Biochemist: The target is a putative transcriptional regulator from Pleionea, possibly just one domain of it: MANYPNLGKLEVRVLEYLWANPDGTAKSIHHELNQERGITVNTVQSTLERLYRKKLLSRRKHSHSFVYSALASKEAVLGQFINEMLERFQSNAELNVAAILNAAESIDQKALDILETEIQRRRLEDKS

The starting antibody Fv, numbered sequentially along each chain, is: VH: EVQLVESGGGLIQPGGSLRLSCAASGLIVEDSMFSWVRQAPGKGLEWVSVINYSGSTDYADSVKGRFTISRDNSKNTLYLQMNSLRAEDTAVYYCARVSFGFESWGQGTLVTVSS VL: DIQMTQSPSSLSASVGDRVTITCQASQDIDHVLNWYQQKPGKAPKLLIYDATSLHTGVPSRFSGSGSGTDFTFTISSLQPEDIATYYCQQSEEGPFTFGQGTRLEIK

How does it sit?

Structural biologist: All the structures and binding effects here come from computation, with nothing measured. Heavy CDR-H2 gathers around target N42 and Q45, while CDR-H3 lies against target R50, R53 and K54 on the same helix. Acidic antibody residues pair with target K9, R37, R50, K54 and K61. Each step edits the best design so far, the template.

Biochemist: We begin with light D to R at position 28 and F to M at position 96.

Structural biologist: Light D28 forms a salt bridge with target K9, and F96 grazes target N42 and S46. Predicted affinity falls. Neither replacement holds a steady contact, and light D30 also loses its bridge to K9. Putting arginine near lysine probably hurts, though the methionine may contribute.

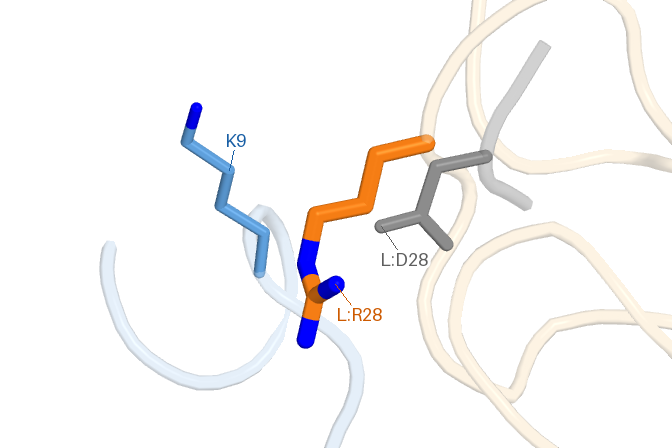
Light D to R at position 28 near target K9, with the old side chain gray, the new one orange and target residues blue. Here and below, any dashes link polar atoms that lie close in one sampled model; the description keeps to bonds found in a majority of the models.

Biochemist: What about heavy Y to R at position 53 with F to G at position 100?

Structural biologist: Heavy Y53 hydrogen-bonds to target Q45 and Y68 and rests against S65 and F66. Heavy F100 lies along target R50, R53 and K54. Predicted affinity falls sharply, and no reliable binding arrangement emerges. Both rings are gone and a positive charge approaches a basic surface, so either edit could be responsible.

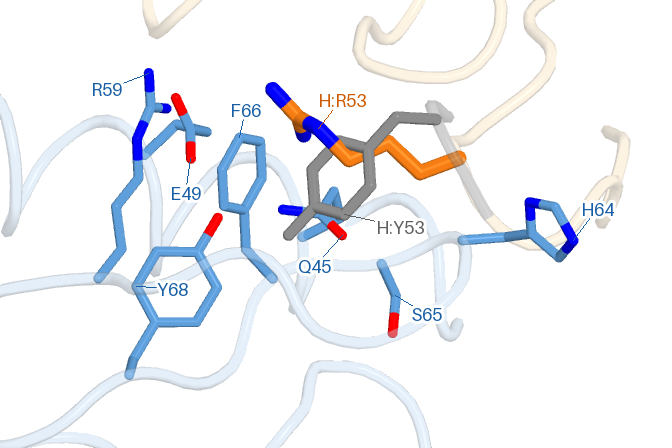
Heavy Y to R at position 53, with target Q45, S65, F66 and Y68.

Biochemist: And heavy S to L at position 54, plus F to S at position 100?

Structural biologist: Heavy S54 only brushes target K27, H64 and S65, while F100 covers that basic helical patch. Here predicted affinity falls. The leucine meets target S65 and F66, but the serine scarcely reaches R50 and R53. Losing the ring's broad contact likely outweighs the new packing.

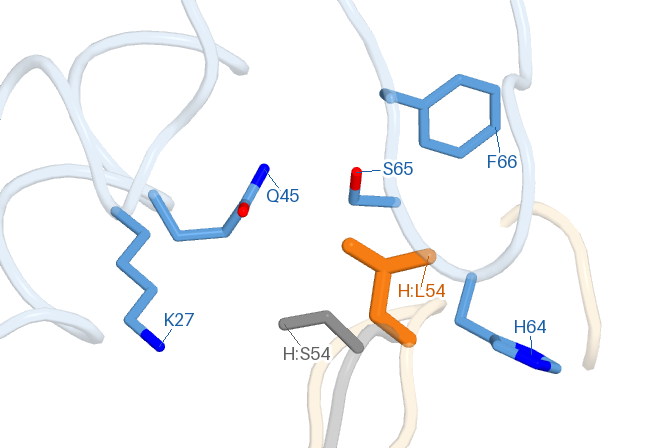
Heavy S to L at position 54, with target H64, S65 and F66.

Biochemist: Next come heavy Y to W at position 53 and T to Q at position 57.

Structural biologist: The tyrosine bonds to target Q45 and Y68, and heavy T57 just skims target N42. Predicted affinity holds about level, so the template stays. Tryptophan keeps the Q45 bond and lies against target E49, F66 and Y68, while the glutamine remains peripheral. A larger ring seems tolerated without evident benefit.

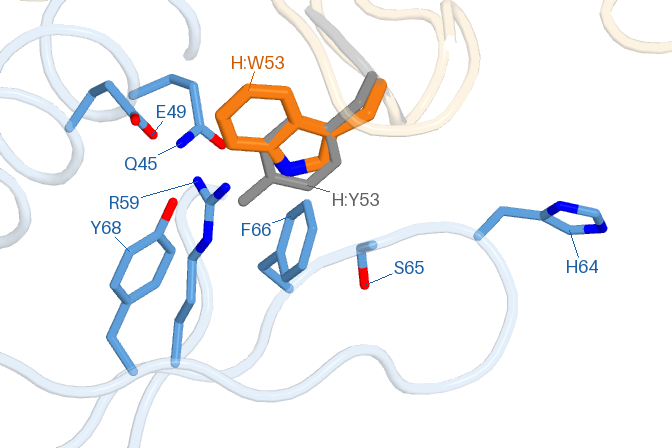
Heavy Y to W at position 53, with target Q45, E49, F66 and Y68.

Biochemist: Suppose we make heavy N to L at position 52 and T to F at position 57.

Structural biologist: Heavy N52 hydrogen-bonds to target N42 and touches Q45, whereas T57 is at the fringe. There is a large fall in predicted affinity, with no dependable placement. Leucine's side chain cannot hydrogen-bond, which may be the problem, though the bulky phenylalanine could also crowd the loop.

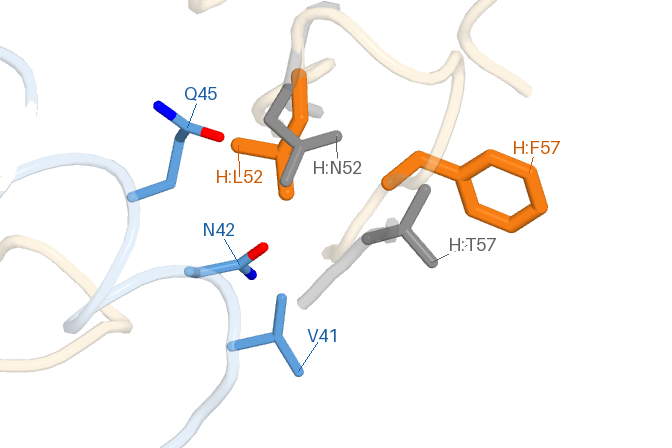
Heavy N to L at position 52 and T to F at position 57, with target V41, N42 and Q45.

Biochemist: How about heavy S to I at position 99 and light S to K at position 91?

Structural biologist: Heavy S99 hydrogen-bonds to target R53, and the backbone of light S91 to target R50. Predicted affinity falls steeply, leaving no trustworthy structure. Larger side chains may fit poorly here, and lysine brings like charge toward the arginines.

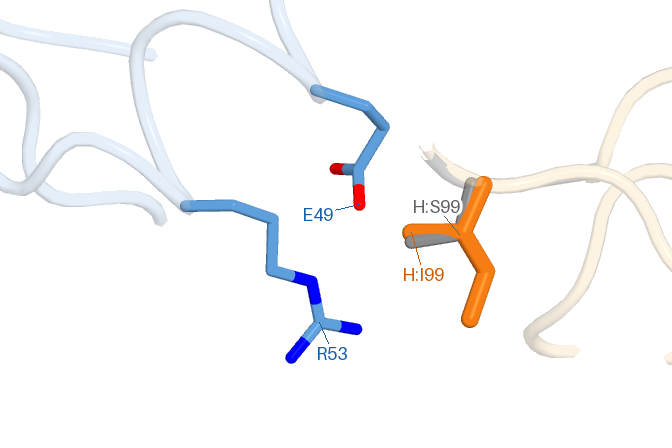
Heavy S to I at position 99, with target E49 and R53.

Biochemist: Then heavy R to T at position 97, with light V to A at position 32?

Structural biologist: Heavy R97 sits near the like-charged target R53, and light V32 leans on target R50. The pair makes predicted affinity fall. Threonine finds no stable partner, alanine hardly reaches R50, and heavy E30 loses its bridge to target K61. Any relief from repulsion is apparently outweighed, perhaps by lost packing or altered loop support.

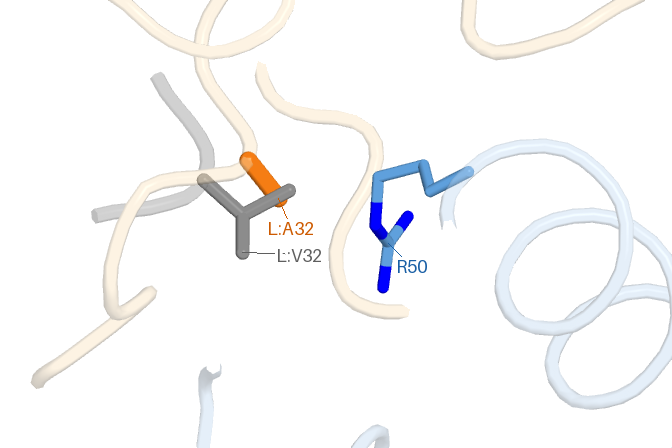
Light V to A at position 32, beside target R50.

Biochemist: What follows from light D to K at position 50 and G to S at position 94?

Structural biologist: Light D50 pairs with target K54, although target E11 is also close. The backbone of light G94 bonds to target T43. Predicted affinity falls a long way, and the complex cannot be placed with confidence. Turning a salt bridge into facing lysines is the likelier cause, but it is not isolated.

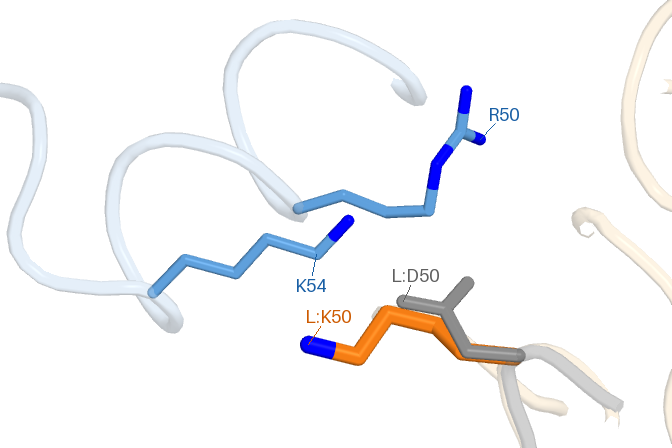
Light D to K at position 50, overlaid on the template's pose, with target R50 and K54.

Biochemist: Take heavy S to Y at position 99 and light E to L at position 93.

Structural biologist: The serine bonds to target R53, and the glutamate bridges to target R37. Predicted affinity falls. Tyrosine now rests on R53 and leucine on target I39, while heavy S56 and D58 lose hydrogen bonds to target N42 and T40, respectively. The new packing seems a poor trade for polar partners.

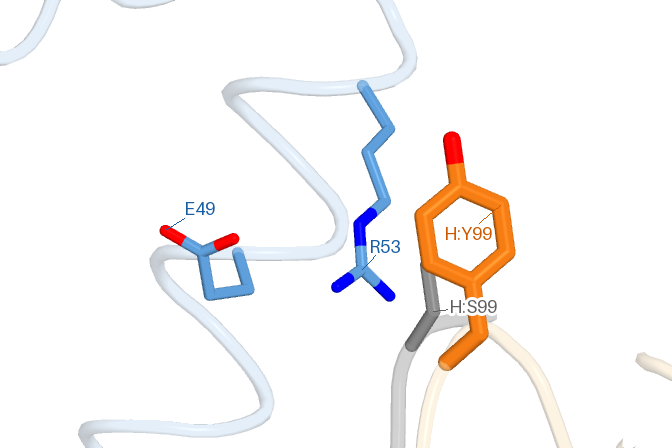
Heavy S to Y at position 99, with target E49 and R53.

Biochemist: What if heavy Y to R at position 53 comes with S to V at position 54?

Structural biologist: The tyrosine spans target Q45, F66 and Y68, with the serine lightly touching S65. Again predicted affinity falls heavily, without a credible pose. Both designs carrying this arginine fare alike, suggesting it suits this spot poorly, though neither tests it alone.

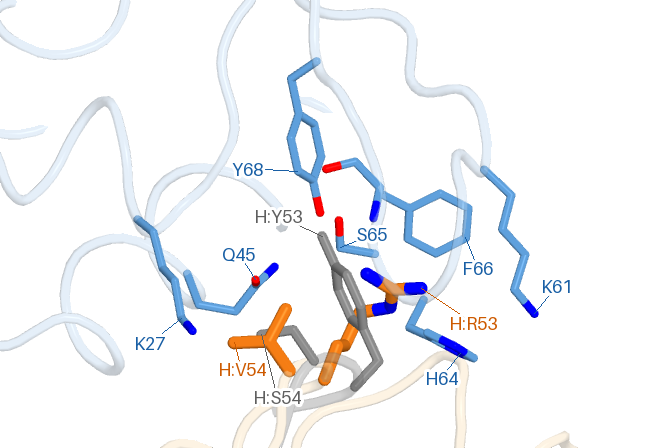
Heavy Y to R at position 53 and S to V at position 54, with target K27, Q45, S65 and F66.

Biochemist: Now heavy D to F at position 31 and D to G at position 58.

Structural biologist: Heavy D31 bridges to target K61 and touches F66, while D58 hydrogen-bonds to target T40 and N42. The fall in predicted affinity is large, and the arrangement is unresolved. Neither replacement can make those polar side-chain bonds, a plausible explanation.

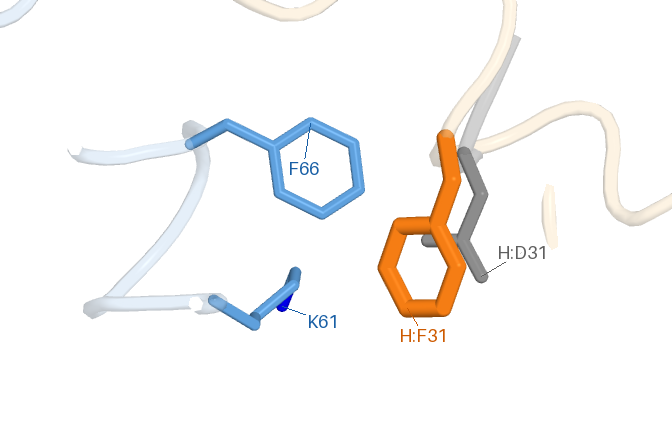
Heavy D to F at position 31, with target K61 and F66.

Biochemist: And heavy D to Y at position 31, alongside light H to T at position 31?

Structural biologist: The aspartate pairs with target K61, and the histidine contacts target N6. Predicted affinity falls markedly, with no convincing fit. Both aromatic replacements at heavy 31 sacrifice the charge, which may matter, although each has a companion edit.

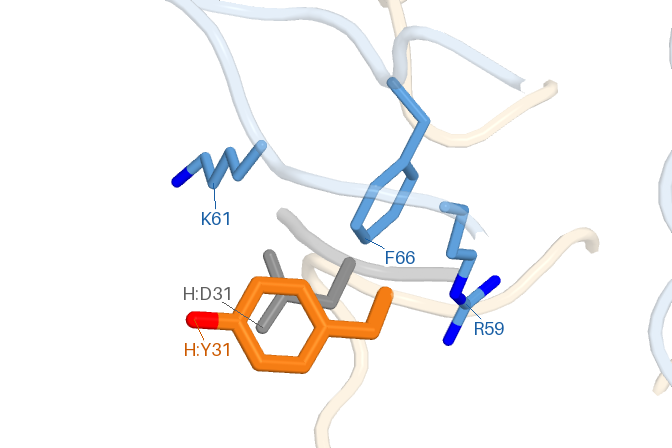
Heavy D to Y at position 31, with target R59, K61 and F66.

Biochemist: Consider heavy V to L at position 50 and D to H at position 58.

Structural biologist: Both old residues touch target N42, and the aspartate also bonds to T40. Predicted affinity falls far below the template's, and no placement is secure. Extra bulk around N42 may disturb its hydrogen bonds, or the carboxylate itself may be needed.

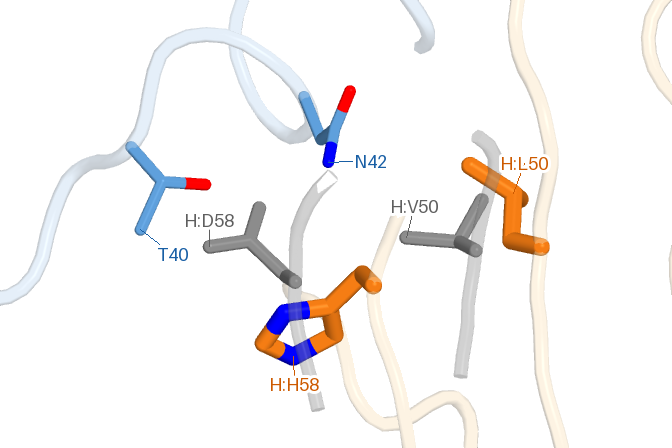
Heavy D to H at position 58 and V to L at position 50, with target T40 and N42.

Biochemist: What about heavy Y to T at position 53 and S to D at position 56?

Structural biologist: The tyrosine bonds to target Q45 and Y68. The serine touches target V41 and bonds through its backbone to N42. Predicted affinity rises, making this the template. Threonine keeps the Q45 bond and contact with target F66. Aspartate retains the serine's contacts and adds a salt bridge to target K27, while heavy D31 gains a backbone bond to target R59. The new charge pair probably helps, but the edits share the credit.

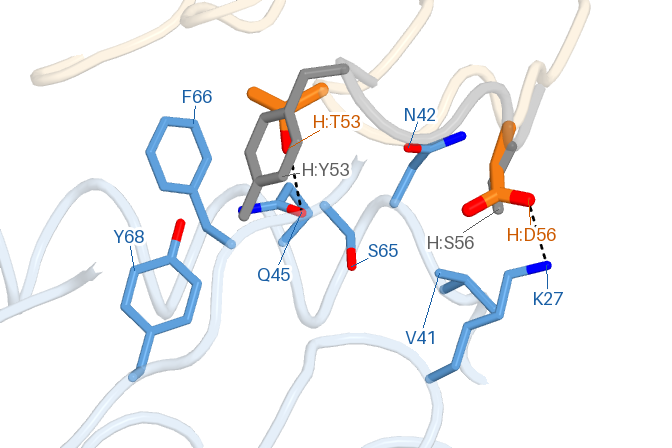
Heavy Y to T at position 53 and S to D at position 56, with target K27, V41, N42, Q45 and F66.

Biochemist: From there, heavy T to Y at position 53 and light H to Y at position 31?

Structural biologist: Heavy T53 contacts target Q45 and F66. In this template, light H31 touches target N6 and L7 and bonds to the N6 backbone. Predicted affinity falls, so both edits are dropped. The heavy tyrosine bonds to target E49 instead of Q45, the light tyrosine merely rests on N6, and the bond to target R59 disappears. Losses on either chain could explain it.

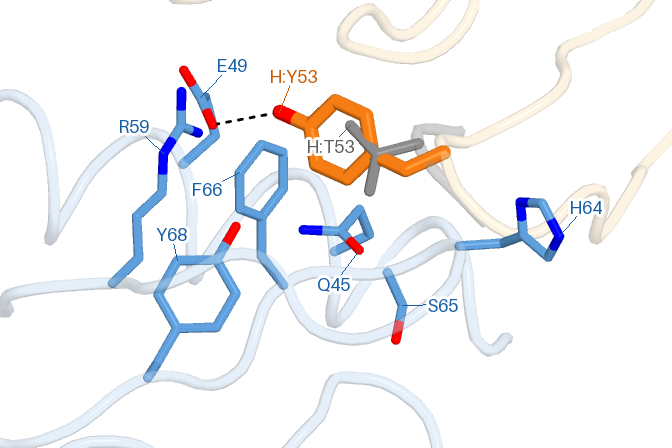
Heavy T to Y at position 53, with target Q45, E49, R59 and F66.

Biochemist: And heavy S to D at position 54 with light G to F at position 94?

Structural biologist: The serine grazes target H64 and S65, and the glycine's backbone bonds to target T43. Predicted affinity rises, and both edits enter the template. Aspartate hydrogen-bonds to S65, while phenylalanine keeps the backbone bond and settles against target N42 and T43. Heavy T53 loses its Q45 bond, but the additions together appear to outweigh that.

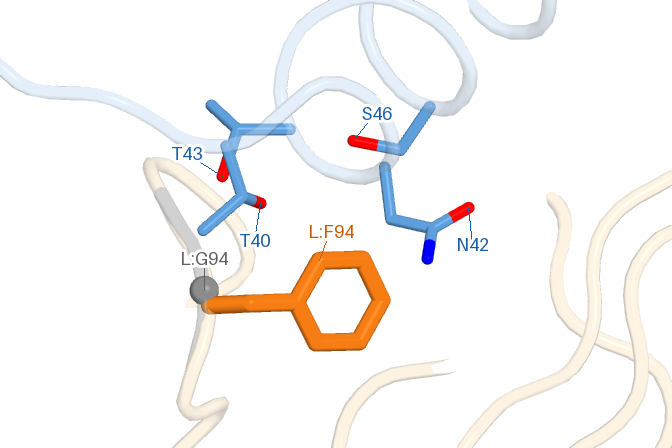
Light G to F at position 94, with target T40, N42, T43 and S46.

Biochemist: Which design is best overall?

Structural biologist: That one, carrying heavy T53, D54 and D56 and light F94. Its predicted affinity is far above the start's, with moderate confidence in the modelled interface. Its sequence is: VH: EVQLVESGGGLIQPGGSLRLSCAASGLIVEDSMFSWVRQAPGKGLEWVSVINTDGDTDYADSVKGRFTISRDNSKNTLYLQMNSLRAEDTAVYYCARVSFGFESWGQGTLVTVSS VL: DIQMTQSPSSLSASVGDRVTITCQASQDIDHVLNWYQQKPGKAPKLLIYDATSLHTGVPSRFSGSGSGTDFTFTISSLQPEDIATYYCQQSEEFPFTFGQGTRLEIK

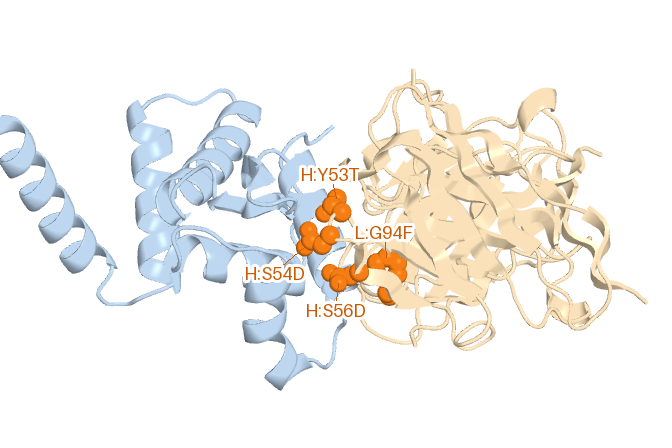
The whole final complex, with the target pale blue, the antibody pale orange and side chains differing from the start as orange spheres.

Biochemist: So what does this target want?

Structural biologist: The predictions favor acids facing its basic residues: heavy E30 and D31 at target K61, heavy D56 at K27, light D28 and D30 at K9, and light D50 at K54. Around target N42 they favor compact hydrogen-bonding side chains at heavy 52 and 58, with packing from heavy M33 and V50 and light F94. Heavy 53 accepts threonine or a ring against target F66, and aspartate at heavy 54 suits target S65. Target R50 and R53 appear best served by heavy F100, light V32 and small serines at heavy 99 and light 91.

They disfavor adding positive charge, trading polar anchors for hydrophobic bulk, and shrinking heavy F100. Because the edits come in pairs, each single-position preference remains an inference.